Student: The target is crotonobetainyl-CoA--carnitine CoA-transferase, possibly one domain of it: MTEYNYKQETKASDEMMAHRQKLYRLFADRPMPDEQLLTCLGLYMRSSALAKILFVNELYELILNIPGVIMEFGTWWGQNLVLFENLRAIYEPFNQSRRVIGFDSFKGYVDIAGCDRQSETIKFGGYTVSEGYQNYLEQLVDFHEKNNILGNIKKHEVVEGDVCQTVPKFFKDNPETIVALAYFDLAVYKPTKICLEAIKPHLIRGSVVMFDELNSKDYPGETVAFKEVLKSEKFTLRKSRYMTDRTMAIMD

The starting minibinder is: GDITIEEFIEQLEKALADAEEIGLTPNDILIIQSFIDYFKNHLDDPPELQFKNSVKGFRAILASKQ

Modelled complex:
Amino acid sequence: MTEYNYKQETKASDEMMAHRQKLYRLFADRPMPDEQLLTCLGLYMRSSALAKILFVNELYELILNIPGVIMEFGTWWGQNLVLFENLRAIYEPFNQSRRVIGFDSFKGYVDIAGCDRQSETIKFGGYTVSEGYQNYLEQLVDFHEKNNILGNIKKHEVVEGDVCQTVPKFFKDNPETIVALAYFDLAVYKPTKICLEAIKPHLIRGSVVMFDELNSKDYPGETVAFKEVLKSEKFTLRKSRYMTDRTMAIMD
Amino acid sequence: GDITIEEFIEQLEKALADAEEIGLTPNDILIIQSFIDYFKNHLDDPPELQFKNSVKGFRAILASKQ
């Protein structure tokens, strides 16, 4: 088992964190076979985890009639990539063009600008994953794709590297790409700006650009980047029904 | 129209048999074969929404050839 090392900022009280530890112990001491666990994963979801899954479904529903690929900037452990893979199998089993593409350094690298604020997560290279995790994530997404209809056609990609380099290069190599959904989870200014600049020419009417930290006092970089890059574009801003801190820009 | 999974598989197989006459591309044939293979292994328990969307996708392929 690859050992991993990450830290993530939380606003939960010490008492709440102790209570949440009870769920971990229940999971660790579960009396069920591992095979049954995989069909009953909902037993170990808090409502916040369920809300995230419902939000990813909300995003998918917005793009059902929109051509193009799904891109995630800041993949981390890759849960959203797996969710998008399975949602494609449910909603669009025939759509071989709906590629699901994740971009991450897988090293917790953060390029901090002056408009970014320091936090324990950013200061200590938050969103770090286990060494070698990219290969494990590729195996997970590949399993789900191959287990699903039309699985003999590869429709996913996991791109390792600094998004400031990999994302512009991707569009240089693939100029035909239309972006139906761009999921931003980079938090900080410079990478967000560079990725937004790269995708902007590839957005169409109805494309969805999602930000996890828009209008955030703690993470102003996404708002600053959004305003600088998309200020000349027409769009509708909506918040998620499931996660009120998630903002979706729907291109006009 | 609602159809059964068995009826859908029959329609897919007939389309493959008539592929040249219908004007199916190699890509269309790949998609249709993948549907046949998948649904033959899921006769009892495919997700209802996935099945409906698969039928819709197949009908769209056929409609594009008219």

Tutor: All structures and binding effects discussed here are predicted by computation, not measured in a laboratory.

Student: What happens on mutating the binder's Asn53 to Tyr?

Tutor: It is predicted to weaken binding. Asn53, on helix 3, hydrogen-bonds to the backbone of target Ile90 and Tyr91 and rests against Tyr91 and Pro93. With tyrosine, the binder cannot be placed reliably; the ring probably cannot reproduce those bonds.

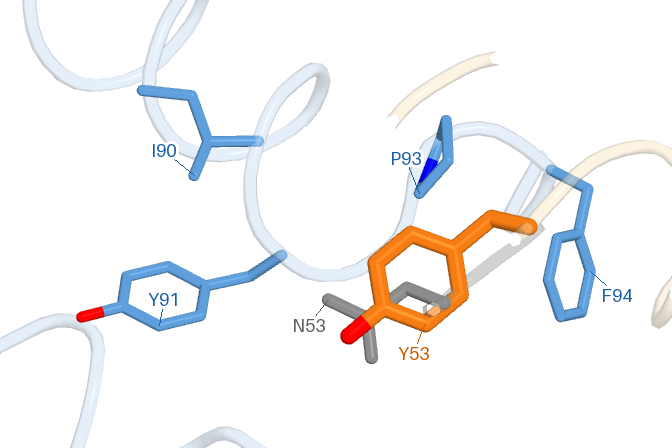
Binder Asn53 to Tyr, with the old side chain gray, the new one orange, and target Ile90, Tyr91, Pro93 and Phe94 blue. The close-ups each come from a single predicted structure, whose polar contacts are dashed; some don't hold up in repeat predictions, and the text doesn't count them.

Student: And Phe35 to Gln with Tyr38 to His?

Tutor: This candidate is less likely to bind, by the model. Both original helix 2 rings contact target Ile149, and Phe35 also meets target Pro93 and Phe94. More polar replacements may suit this greasy surface poorly, but no dependable complex emerges, and neither mutation is tested alone.

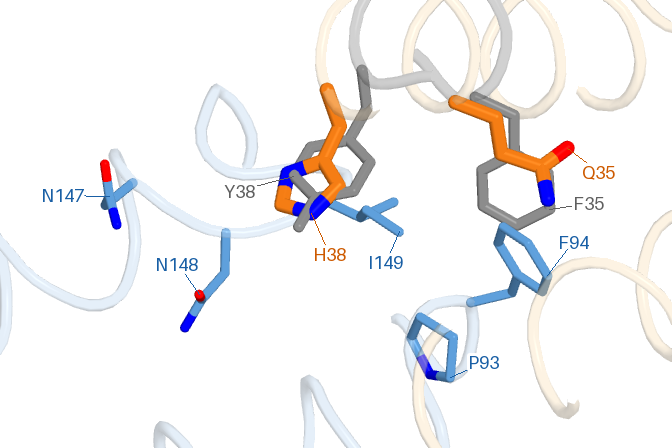
Phe35 to Gln and Tyr38 to His, near target Pro93, Phe94 and Ile149.

Student: What about Leu30 to Asp with Phe35 to Tyr?

Tutor: Binding is predicted to weaken. Leu30, on helix 2, lies against target Ile153. Adding a charge there and a hydroxyl at 35 could make both positions costlier to bury, though the new contacts are uncertain.

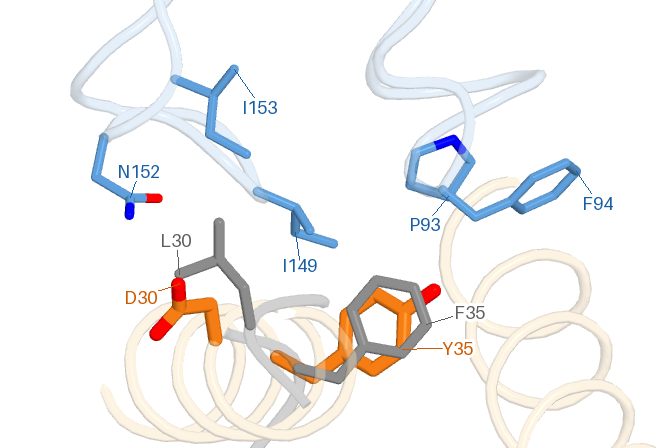
Leu30 to Asp and Phe35 to Tyr, with target Phe94, Ile149 and Ile153.

Student: How does Ser34 to Trp fare?

Tutor: The model makes it less likely to bind. This helix 2 serine nestles against target Leu150 and hydrogen-bonds to its backbone. Tryptophan removes the hydroxyl and may be too bulky; its placement is unresolved.

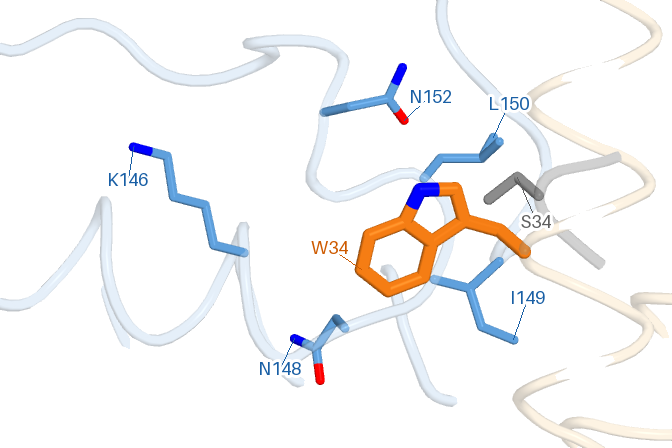
Ser34 to Trp, beside target Ile149 and Leu150.

Student: And Phe35 to Tyr with Ser54 to Trp?

Tutor: Together they are predicted to weaken binding. Ser54, on helix 3, only grazes target Pro93 and Ile149, which binder Phe35 also contacts. Enlarging both might crowd that spot, but there is no trustworthy structure to confirm it.

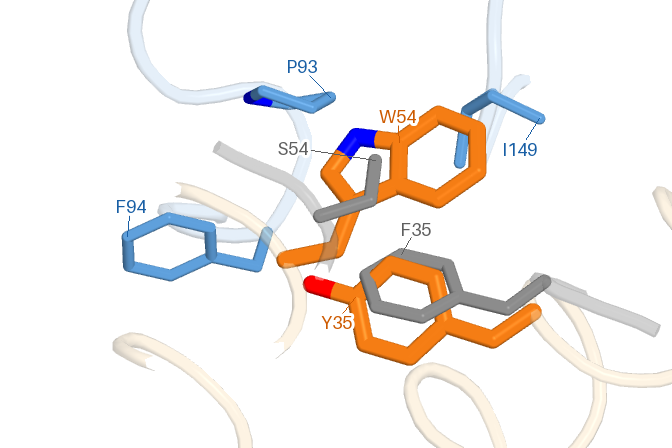
Phe35 to Tyr and Ser54 to Trp, with target Pro93, Phe94 and Ile149.

Student: What does Leu30 to Tyr do?

Tutor: Predicted binding is about unchanged. Tyrosine keeps target Ile153 and reaches Leu150, but binder Ser34 loses its hydrogen bond to the target backbone. These effects may cancel, and the mutation is not kept.

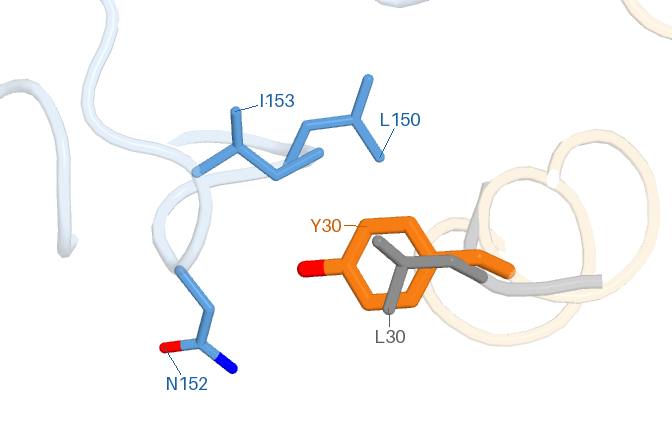
Leu30 to Tyr, near target Leu150 and Ile153.

Student: And Gln50 to Val?

Tutor: It is about as likely to bind, by the model. This helix 3 position trades a hydrogen bond to target Ala89's backbone for packing against Ile90. Meanwhile, binder Phe35 and Leu49 lose target Pro93 and Tyr91, respectively. The starting design remains the parent.

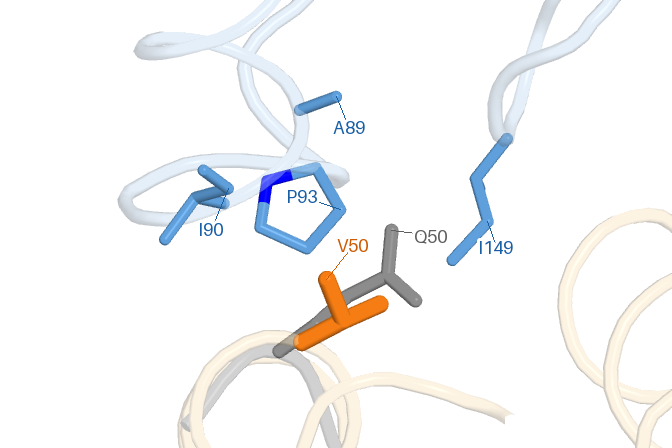
Gln50 to Val, beside target Ala89 and Ile90.

Student: What about Asn53 to Trp?

Tutor: That is predicted to weaken binding. As with tyrosine, no convincing complex forms, suggesting that the backbone of target Ile90 and Tyr91 prefers a compact polar partner.

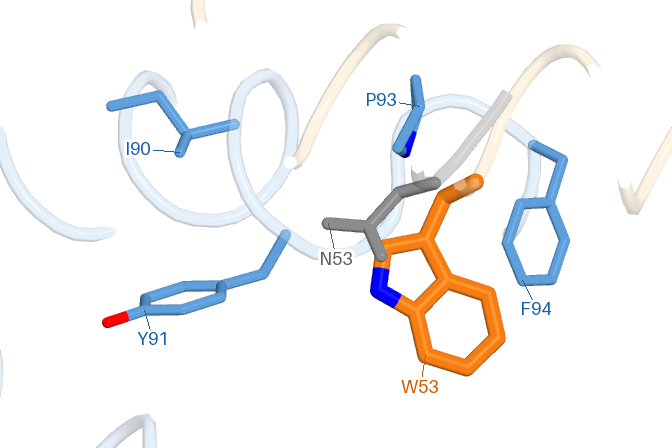
Asn53 to Trp, with target Ile90, Tyr91 and Pro93.

Student: And Phe35 to Trp with Gln50 to Tyr?

Tutor: By the model, this candidate is less likely to bind. Larger rings replace the phenylalanine against target Phe94 and the glutamine bonded to target Ala89. Crowding is plausible, but the arrangement is too uncertain to tell.

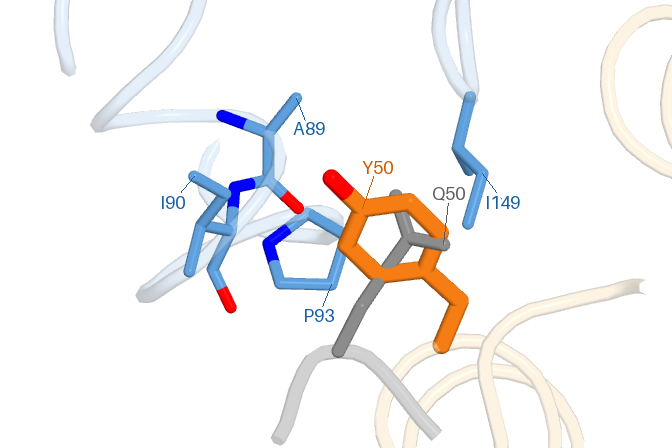
Gln50 to Tyr, near target Ala89, Ile90 and Ile149.

Student: How about Gln50 to Met with Gly57 to Ala?

Tutor: The pair is predicted to strengthen binding, and this candidate becomes the parent. Flexible, nonpolar methionine gives up the hydrogen bond and lies along target Ala89, Ile90 and Ile149. On helix 3, alanine's methyl meets target Phe94, which glycine hardly reaches. Either could supply the gain, which comes despite binder Phe35 losing target Pro93 and Phe94.

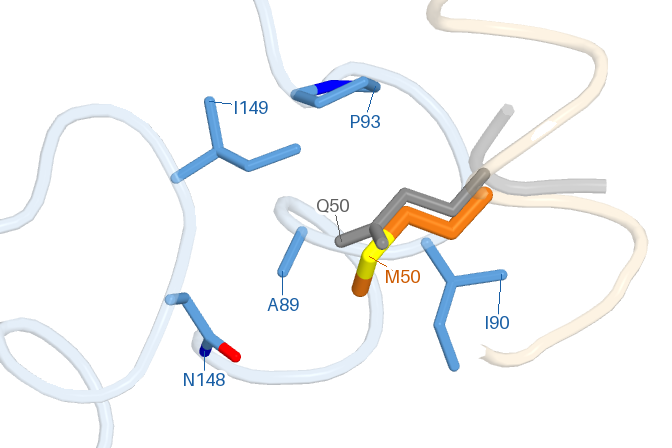
Gln50 to Met, with target Ala89, Ile90 and Ile149.

Student: What does Phe35 to Ala do?

Tutor: It makes binding more likely, by the model, and is carried forward. In the parent, Phe35 contacts only target Ile149; alanine meets target Phe94 instead. Binder Ile31, Ser54 and Ile61 also close around Phe94, although Met50 loses target Ile149. Removing the binder's ring apparently makes room for the target's.

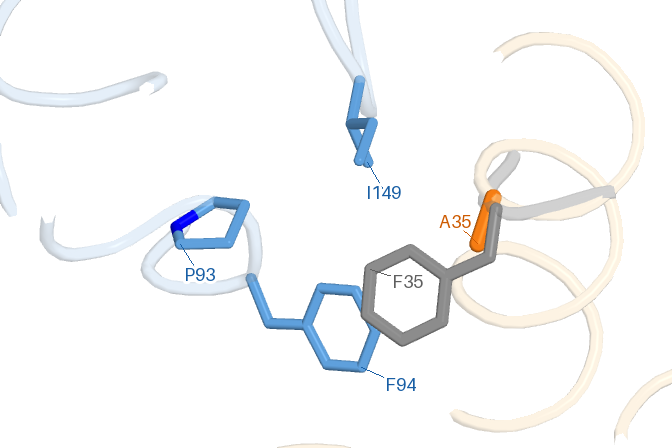
Phe35 to Ala, beside target Pro93, Phe94 and Ile149.

Student: And Met50 to Phe?

Tutor: Binding is predicted to weaken sharply. Phenylalanine keeps target Ala89 and Ile90 and adds Pro93 and Ile149. However, binder Asn53 loses its hydrogen bond to target Tyr91, and Ser54 loses target Phe94. The rigid ring may gain its contacts by displacing more valuable ones.

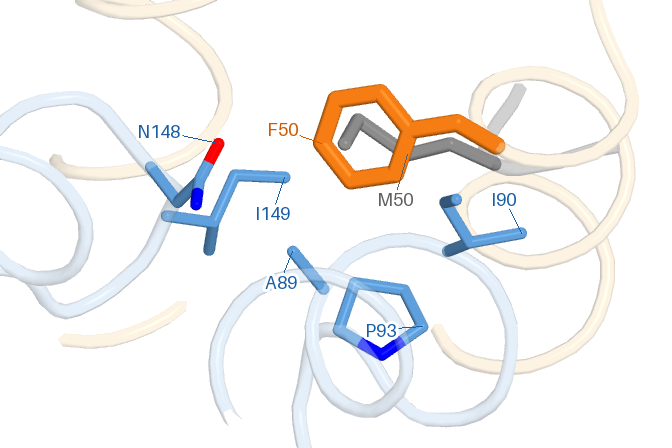
Met50 to Phe, with target Ala89, Ile90, Pro93 and Ile149.

Student: What about Leu30 to Val with Ala57 to Phe?

Tutor: The model finds this candidate far less likely to bind, and gives it no settled position. Shorter valine might fall short of target Ile153, while phenylalanine might collide with target Phe94 where alanine fits.

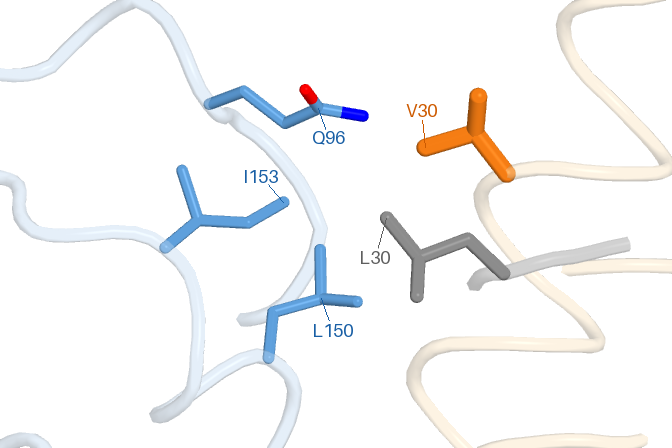
Leu30 to Val, near target Gln96, Leu150 and Ile153.

Student: And Ala57 to Val alone?

Tutor: It is predicted to weaken binding greatly. The new contacts cannot be assigned reliably, but this single mutation suggests that the space against target Phe94 accepts a methyl and little more.

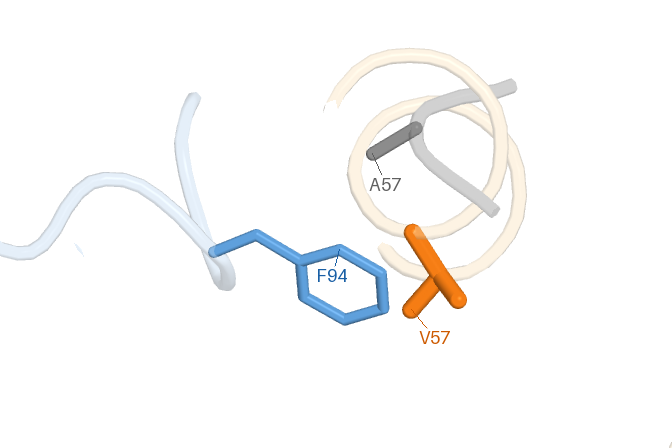
Ala57 to Val, overlaid on the parent's pose beside target Phe94.

Student: How about Asn53 to Thr with Phe58 to Val?

Tutor: Binding becomes less likely, by the model. Threonine retains target Pro93 but loses the backbone bonds and Tyr91 packing. On helix 3, position 58 loses its faint touch on target Phe94, and binder Ile61 also leaves that ring. New packing by binder Leu30, Pro47 and Met50 apparently cannot compensate.

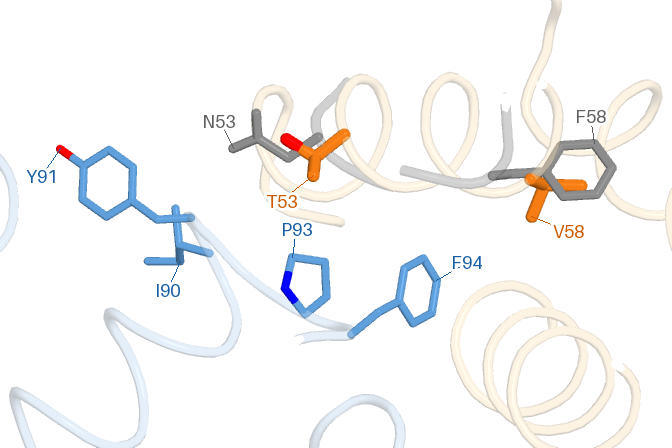
Asn53 to Thr and Phe58 to Val, with target Ile90, Tyr91, Pro93 and Phe94.

Student: And Tyr38 to Thr with Ile61 to Leu?

Tutor: These are predicted to weaken binding. Threonine keeps target Ile149 but loses Asn148, while leucine, on helix 3, still meets target Phe94. Binder Phe58 gains that ring, Ser54 loses it, and Asn53 loses its bond to target Tyr91. Either mutation might shift the fit.

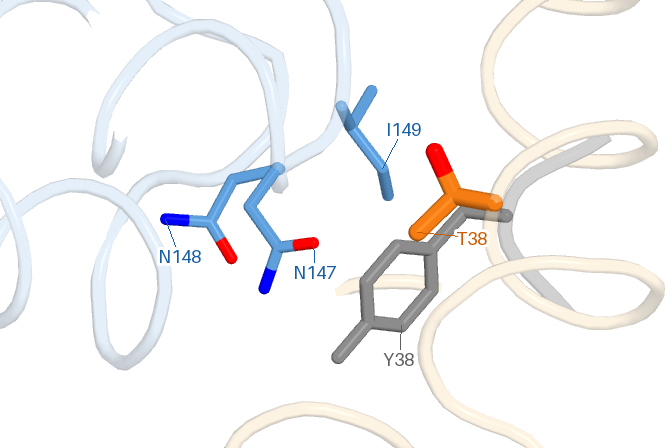
Tyr38 to Thr, beside target Asn147, Asn148 and Ile149.

Student: What about Pro46 to Ala with Ala60 to Glu?

Tutor: This candidate is more likely to bind, by the model, and becomes the parent. Neither position 46, in a loop, nor 60, on helix 3, consistently touches the target before or after, so contacts do not explain the gain.

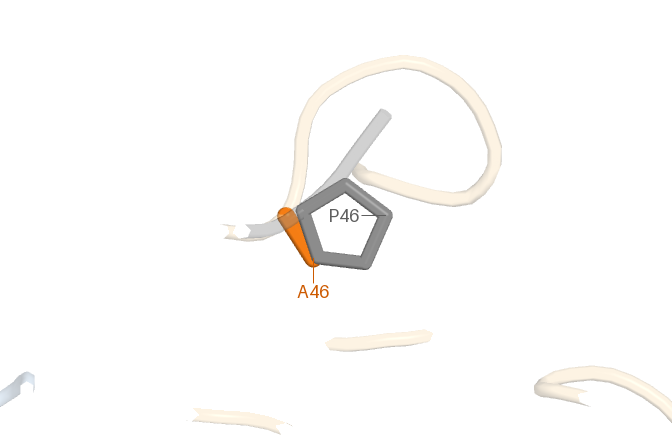
Pro46 to Ala, with no target residue close enough to draw.

Student: And Ala35 to Phe with Ala57 to Gly?

Tutor: Restoring these starting residues is predicted to weaken binding severely. Position 35 switches from target Phe94 to Ile149, and glycine scarcely reaches Phe94. Binder Ile31 and Ser54 also lose that ring, and Tyr38 loses target Asn148, though Met50 regains target Ile149. The pocket for Phe94 seems to come apart.

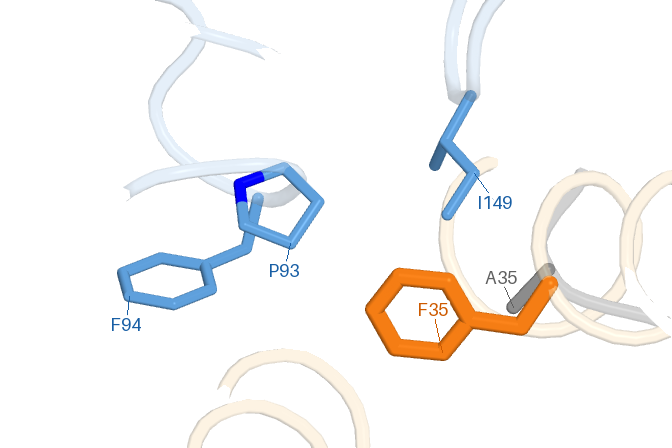
Ala35 to Phe, near target Pro93, Phe94 and Ile149.

Student: Which design comes out best overall?

Tutor: The one carrying Phe35 to Ala, Pro46 to Ala, Gln50 to Met, Gly57 to Ala and Ala60 to Glu. By the model, it is far more likely to bind than the starting design.

Its sequence is: GDITIEEFIEQLEKALADAEEIGLTPNDILIIQSAIDYFKNHLDDAPELMFKNSVKAFREILASKQ

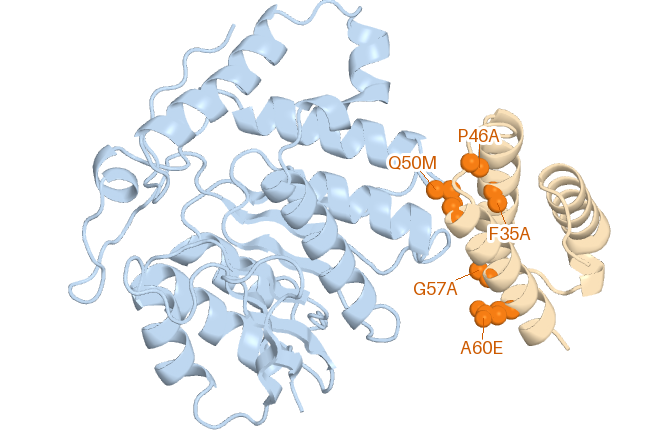
The final complex, with the target pale blue, the binder pale orange, and side chains differing from the start as orange spheres.

Student: What does this target want from a binder?

Tutor: The predictions favor a pocket for target Phe94, with small alanines at binder positions 35 and 57, lined by Ile31, Ser54 and Ile61. They favor flexible methionine at 50 against target Ala89 and Ile90, and compact hydrogen-bonding partners for the target's backbone: Asn53 for Ile90 and Tyr91, and Ser34 for Leu150. Around these, the binder's aromatic Tyr38 and Phe39 cover target Ile149, nonpolar Leu30 meets target Ile153, and Asn27 bonds to target Gln96.

They disfavor aromatic rings at binder positions 34, 35, 50 and 53, anything as large as valine at 57, and added packing that costs Asn53 its hydrogen bonds.